# Side-chain choices in a nanobody against a Gemella response regulator

The target is a response regulator receiver domain protein from Gemella. Its binding site combines a hydrophobic helical surface with neighbouring helices and loops rich in charged residues.

Target sequence: MKILLIDDHKLIKIGIKVLLEDDEKISVIDDCASKTEFLEKIKDNIYNLFICDISLPDGSGYDILEIIKEKKLDAKVIILSMHEDKSYIKKALRLGASGYVTKSTAHEEILQAIDKVIVKDEIYLNDKYATIFYELFKEDKEIELSEREKEVGRYIVEGYTLTDIGEKLFLSVKTVDTYKKRLMEKTNTKKRSELVEYLKNNLIL

Starting nanobody (VHH): QLQLVESGGGLVQAGGSMRLSCAASRNVGGYIMGWHRQAPGKQRELVAKIFVDLTEYADSVKGRFTISRDNTKNTVYLQMNSLKVEDTAVYYCAAVSESTNLRYWGQGTQVTVSS

Computed backbone of the complex, before any changes:
Amino acid sequence: MKILLIDDHKLIKIGIKVLLEDDEKISVIDDCASKTEFLEKIKDNIYNLFICDISLPDGSGYDILEIIKEKKLDAKVIILSMHEDKSYIKKALRLGASGYVTKSTAHEEILQAIDKVIVKDEIYLNDKYATIFYELFKEDKEIELSEREKEVGRYIVEGYTLTDIGEKLFLSVKTVDTYKKRLMEKTNTKKRSELVEYLKNNLIL
Amino acid sequence: QLQLVESGGGLVQAGGSMRLSCAASRNVGGYIMGWHRQAPGKQRELVAKIFVDLTEYADSVKGRFTISRDNTKNTVYLQMNSLKVEDTAVYYCAAVSESTNLRYWGQGTQVTVSS
């Protein structure tokens, strides 16, 4: 597998490379120090795994996660960070991270984290953060749309204007706009383009 | 786009066993995976869900049904034992990614339990 380390701290990158040097599954370990360098590296290289710090000189590891998601890269991300607060970990998972390892325990955890993420295709967290999985599991709930919301949603996905939808459903434009707003609230989207993408991808219509 | 395909449904006598499978078109290790069912004239209800090592079951199936996953095959299973006539329903596989808050559904598989 090919790995890119994204961290502006040279000693951290050297330490990680030493920990990984005996793993025969790893063919390449590249590194970079910034978001800009990350963007350059992925132009010419395909990586299976990114190991990324949250703090970068020109952005954050959260920016890296968002870029990987937007570009639909077929790769896993492990965040390697000094931040131990639950809020940092939860945000990383919500942005698509497959693991979170603190720098203080990386020497004990990084090999296990890579194995769990790459070989087992699971999410890695230290056991002391296991409650985050429980919190995410409990927060899951099905989005329920009314029949009118579904009808309006279908036309929105098909590109009809609110005026056209009102004509087709015998509703005022104001009423159609109200349904659109309810759809956005229920889907946690803020723009029409985000709503369209959400509805297309969720098969709820 | 994530696609989910259920299989394993059919006719079974009360007291019997059946295993449903849900094949995903790609890796679902970061998803909350679940089984729901819809009996005739009823609303769709959660049967079981799994995330990492966490499982949850509807009270009506606890002790009889087991959800499991094989990430190497991108497959989620529902083992159903001690089946009852009231378990008759269309069973749907569902997936939710916490990173995108998207919920995907399969087309469903019919399970019919006869007395």

Every structure and binding effect here is computed, and nothing has been measured. Residues are numbered sequentially along each chain, without an antibody scheme.

At the start, binder I32, K49, F51, L54 and E56 surround target F137, while CDR3 reaches toward target K69, Y198 and N202. Each variant is made from the current lead, the best design so far, and compared with it.

## 1. I32V

With I32V in CDR1, the nanobody is predicted to bind worse. Isoleucine rests against target F137 and D140. Valine is one carbon smaller and may fill that space less well, but the variant cannot be placed reliably enough to tell.

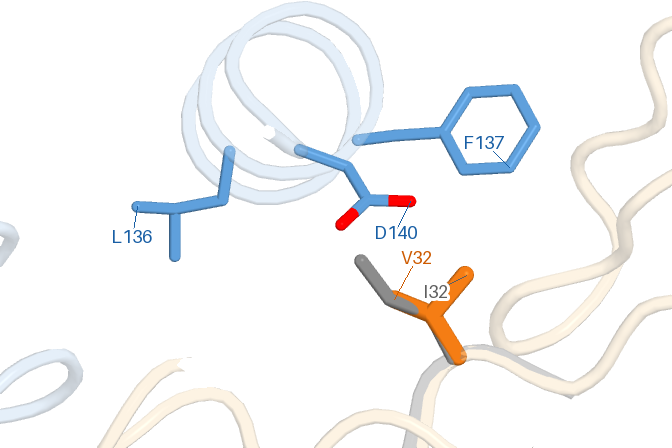
I32V beside target F137 and D140, with the old side chain gray, the new one orange and target residues blue. These views use one predicted model apiece and draw its polar contacts as dashes; the text goes by what most predictions agree on, which may be fewer bonds.

## 2. E98L

E98L in CDR3 has a large positive predicted effect and is carried forward. Glutamate lies against target L136, whereas leucine only grazes L93, R94 and L136. Such light contacts do not explain the gain, though removing a charge from partly nonpolar surroundings may help.

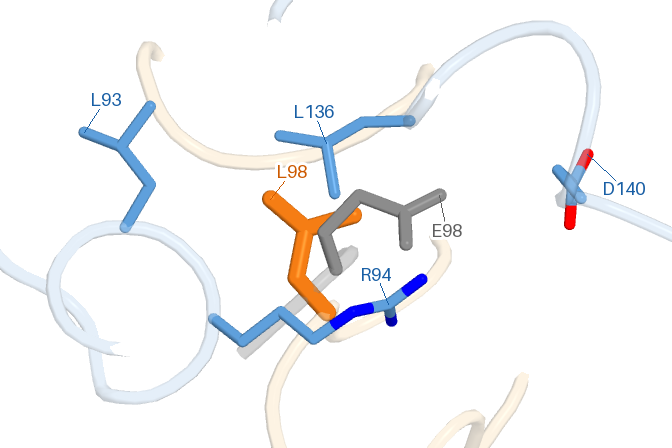
E98L near target L93, R94 and L136.

## 3. K49E and L98F

Together, K49E in CDR2 and L98F make a far poorer predicted binder. In the current lead, K49 hydrogen-bonds to the backbone of target F137 and D140 and forms a salt bridge with D140. Glutamate would probably repel that aspartate, and phenylalanine may crowd position 98. With two edits and no dependable model of the complex, the cause stays open.

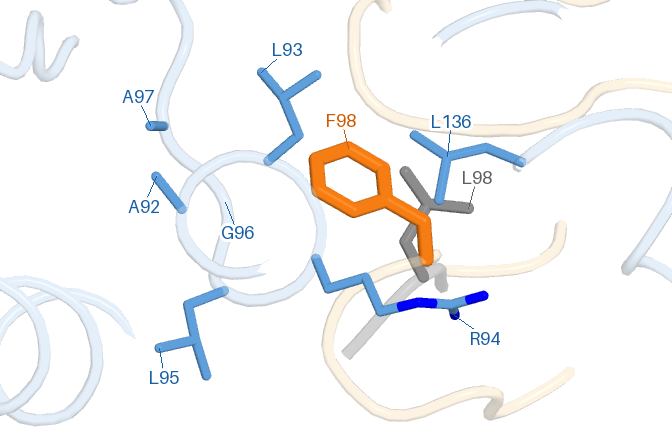
L98F laid onto the earlier design's pose, near target L93, R94 and L136.

## 4. I32L and I50N

Predicted affinity is lower with I32L and I50N. Leucine still meets target F137 and D140, and CDR2 position 50 only brushes F137 before and after. Elsewhere, binder K49 loses its hydrogen bond to the target D140 backbone, and binder E56 its salt bridge to target K138. Either edit may unsettle these neighbours.

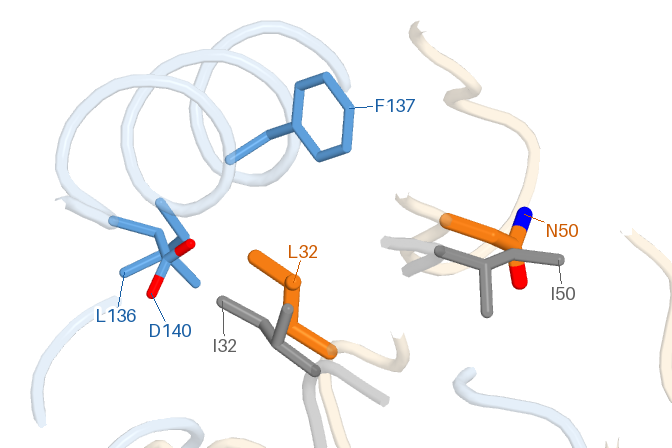
I32L and I50N with target L136, F137 and D140.

## 5. L98D and T100G

The variant carrying L98D and T100G is expected to be a weaker binder. Aspartate sits against target R94, while position 100 trades a faint contact with target K69 for faint ones with T187 and N188. Binder R103 and W105 gain contacts, but a restored negative charge or a more flexible CDR3 may outweigh them.

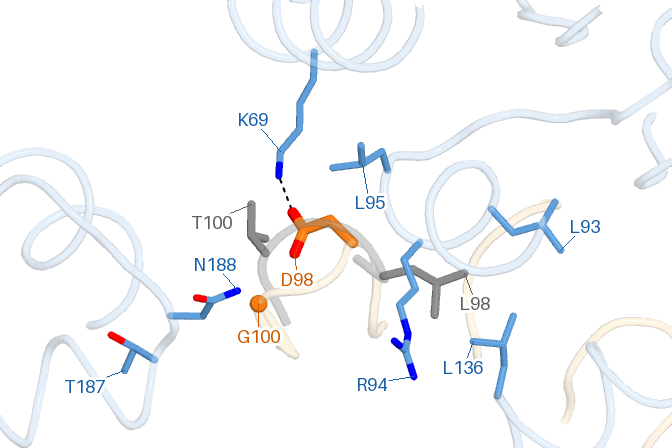
L98D and T100G among target K69, R94, T187 and N188.

## 6. S99Y

The S99Y variant is predicted to bind better and becomes the current lead. This CDR3 position keeps its backbone hydrogen bond with target R94, and tyrosine adds packing against K69, R94 and L95. The gain plausibly comes from the ring covering leucine and the hydrocarbon stretches of lysine and arginine, which serine is too small to do.

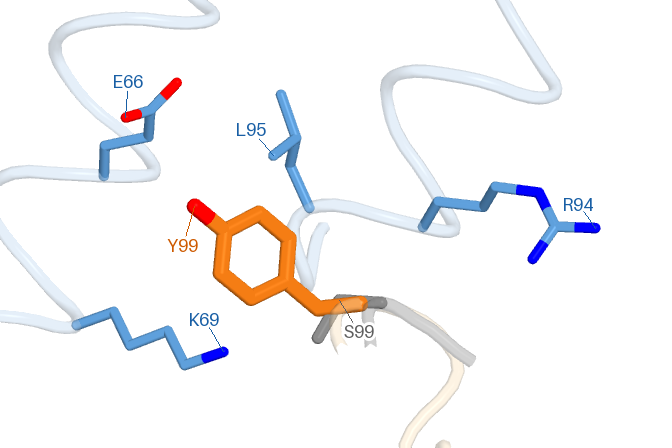
S99Y beside target K69, R94 and L95.

## 7. L54F and Y99F

Combining L54F with Y99F has a strongly negative predicted effect. L54 in CDR2 nestles against target F133, Y134 and F137, where a rigid ring may fit poorly. Y99F removes only a hydroxyl. The variant has no trustworthy modelled placement, so neither change can be singled out.

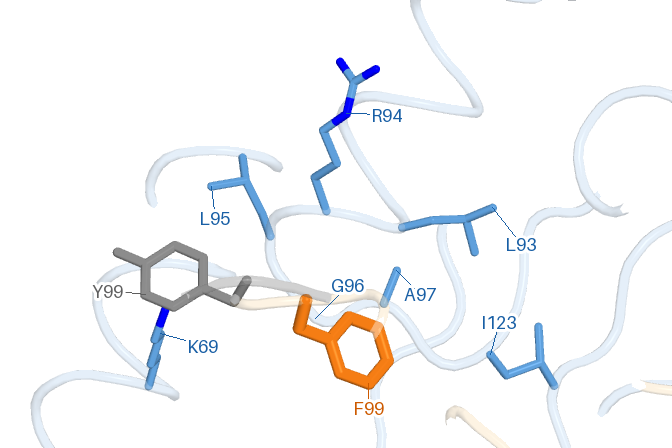
Y99F with target K69, R94 and L95.

## 8. G29F and L54T

G29F with L54T gives much lower predicted affinity. The new CDR1 phenylalanine meets target E122 and I123, but threonine 54 loses target F133, and framework N71 loses its contacts with target D121. A smaller, more polar residue may cover the aromatic patch poorly, or the added ring may displace the binder.

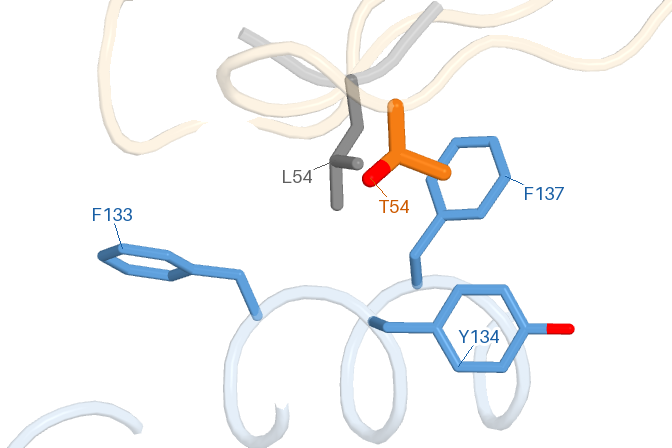
L54T facing target F133, Y134 and F137.

## 9. F51L and E56I

Two CDR2 edits, F51L and E56I, yield a much poorer predicted binder. F51 spans target I123, F133, L136 and F137, whereas leucine reaches only the phenylalanines. Isoleucine 56 still touches target F137 but cannot form glutamate's salt bridge to K138. Both losses could contribute.

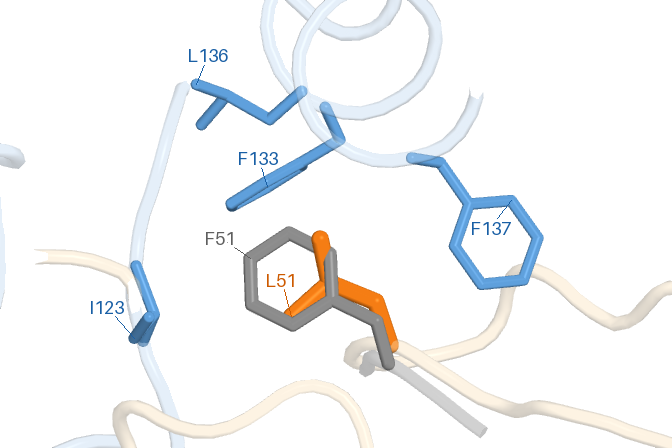
F51L among target I123, F133, L136 and F137.

## 10. L54Y and N101L

With L54Y and N101L, the nanobody is predicted to bind far worse. Tyrosine keeps leucine's aromatic partners, and CDR3 position 101 stays on the fringe of the interface. Binder L98 loses a backbone hydrogen bond to target R94, but the contacts at the edited positions do not explain so large a drop.

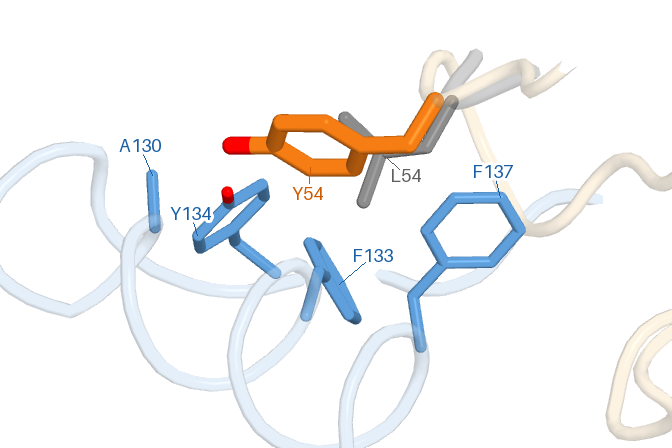
L54Y beside target F133, Y134 and F137.

## 11. T55L and Y99I

A much weaker binder is expected from T55L and Y99I. CDR2 position 55 only skims target F137 either way. Isoleucine 99 touches target R94, L95 and G96 but gives up K69 and the backbone hydrogen bond with R94, while binder F51 loses target L136. A short, branched side chain may be a poor substitute for the ring, although T55L could share the blame.

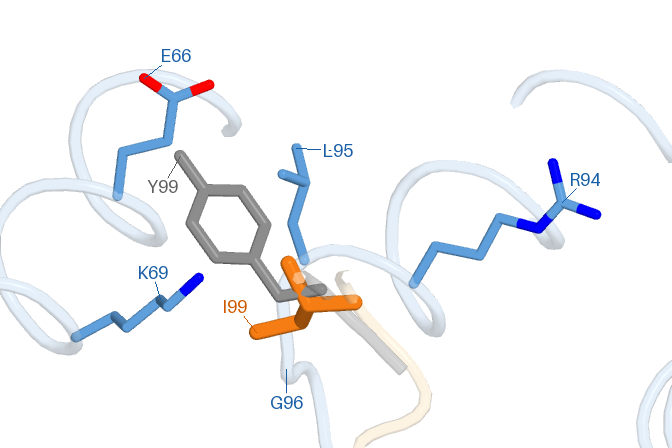
Y99I near target K69, R94, L95 and G96.

## 12. F51V

F51V alone has a large negative predicted effect. Valine is probably too short to replace a ring that stretches across target I123, F133, L136 and F137. Its own contacts are unknown because the modelled binding arrangement is uncertain.

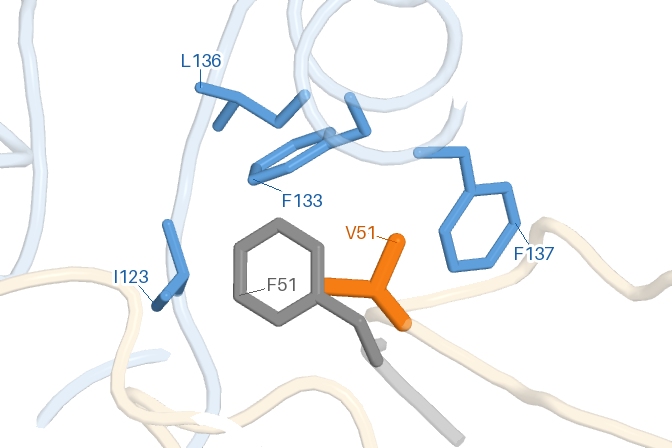
F51V with target I123, F133, L136 and F137.

## 13. F51L

On its own, F51L makes predicted affinity far lower. As in variant 9, leucine keeps target F133 and F137 but loses I123 and L136. Binder Y99 also loses target K69 and its backbone hydrogen bond with R94. Hydrophobicity alone seems insufficient at position 51, where a broad ring may help seat the whole binder.

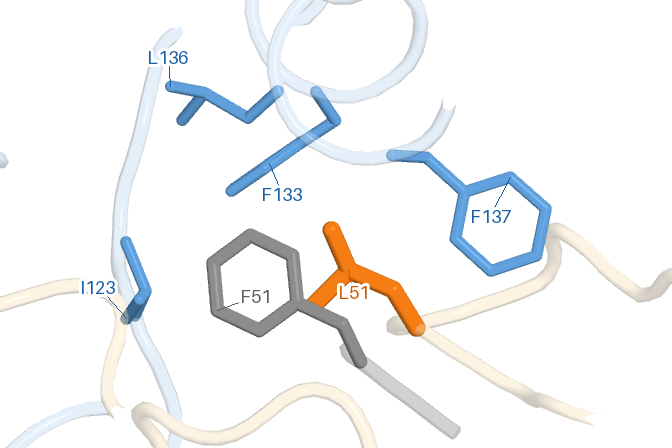
F51L beside target I123, F133, L136 and F137.

## 14. L98D

The single edit L98D produces a far poorer predicted binder. Aspartate gains a salt bridge with target K69, but leucine's backbone hydrogen bond to target R94 disappears. Together with variants 2 and 5, this suggests that an acid suits position 98 poorly: a salt bridge need not repay the cost of stripping water from a carboxylate.

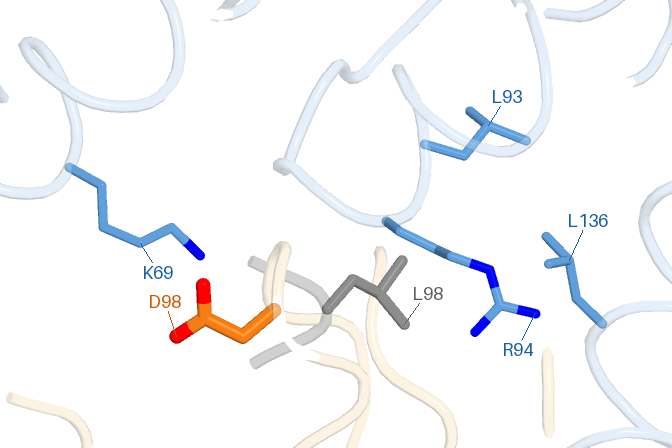
L98D near target K69, R94 and L136.

## 15. V96F and R103Q

Predicted affinity is higher with V96F and R103Q, and both CDR3 edits are carried forward. Valine hardly reaches target D140, whereas phenylalanine lies against E139 and D140. Position 103 gives up its salt bridge to target D140 and its packing on E142, and its backbone hydrogen bond moves from N202 to Y198. Binder K49, Y92 and L102 gain packing too. Broader coverage may offset the losses, but neither edit is tested alone.

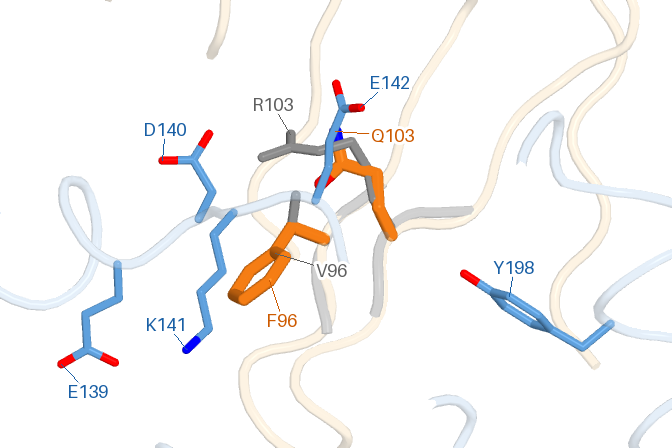
V96F and R103Q near target E139, D140 and Y198, with the earlier binder laid onto the variant's pose.

## 16. F51L and F96V

The variant with F51L and F96V is predicted to bind much worse. It removes one ring from target F133, L136 and F137 and another from E139 and D140, and no reliable complex emerges. Variant 13 suggests that F51L could account for the drop, so this says little about position 96.

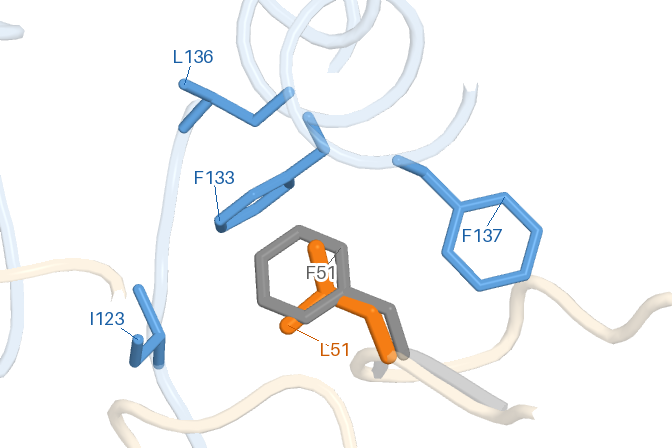
F51L with target F133, L136 and F137.

## 17. F51Y and Q103Y

F51Y and Q103Y together are expected to give a stronger binder, and both are kept. Y51 preserves the ring's contacts with target F133, L136 and F137. Y103 retains the backbone hydrogen bond to target Y198, adds a hydrogen bond to D140, and lies along D140, K141 and E142. The new contacts point to position 103, though the two contributions are not separated.

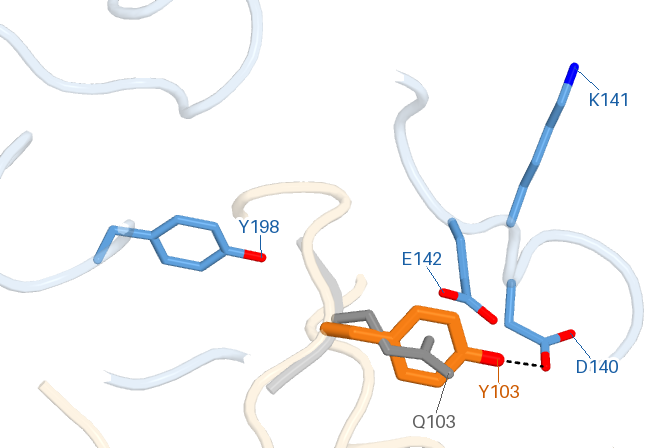
Q103Y beside target D140, K141, E142 and Y198.

## What the predictions favor

Variant 17 is the best design overall, with a confidently modelled interface and far higher predicted affinity than the start. It differs from the start by F51Y, V96F, E98L, S99Y and R103Y.

Final sequence: QLQLVESGGGLVQAGGSMRLSCAASRNVGGYIMGWHRQAPGKQRELVAKIYVDLTEYADSVKGRFTISRDNTKNTVYLQMNSLKVEDTAVYYCAAFSLYTNLYYWGQGTQVTVSS

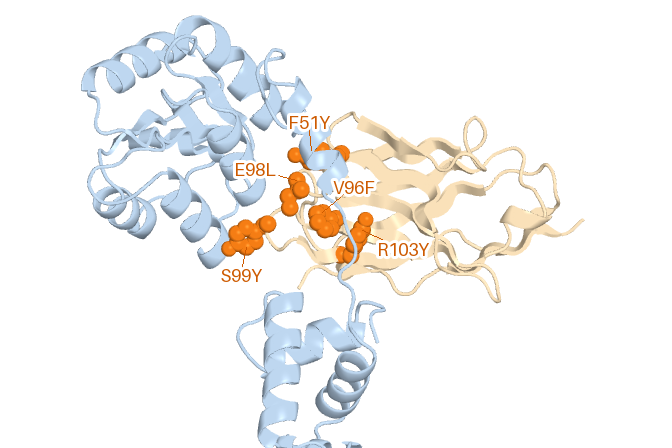
The final complex, with the target pale blue, the binder pale orange and side chains that differ from the start as orange spheres.

Against target F133, L136 and F137, the predictions favor an aromatic ring at binder position 51, either phenylalanine or tyrosine. Around it, they favor keeping I32 and L54 for packing, and K49 and E56 for salt bridges to target D140 and K138. The evidence for positions 49, 54 and 56 comes only from paired edits.

In CDR3, single edits support leucine at 98 and tyrosine at 99, near target R94 and L95. Paired edits support phenylalanine at 96 and tyrosine at 103, along target E139 to E142.

The changes to avoid are a smaller aliphatic residue at 51, an acid at 98 and valine at 32. Overall, the predictions favor well-fitted nonpolar and aromatic side chains, and a new salt bridge does not by itself make a better design.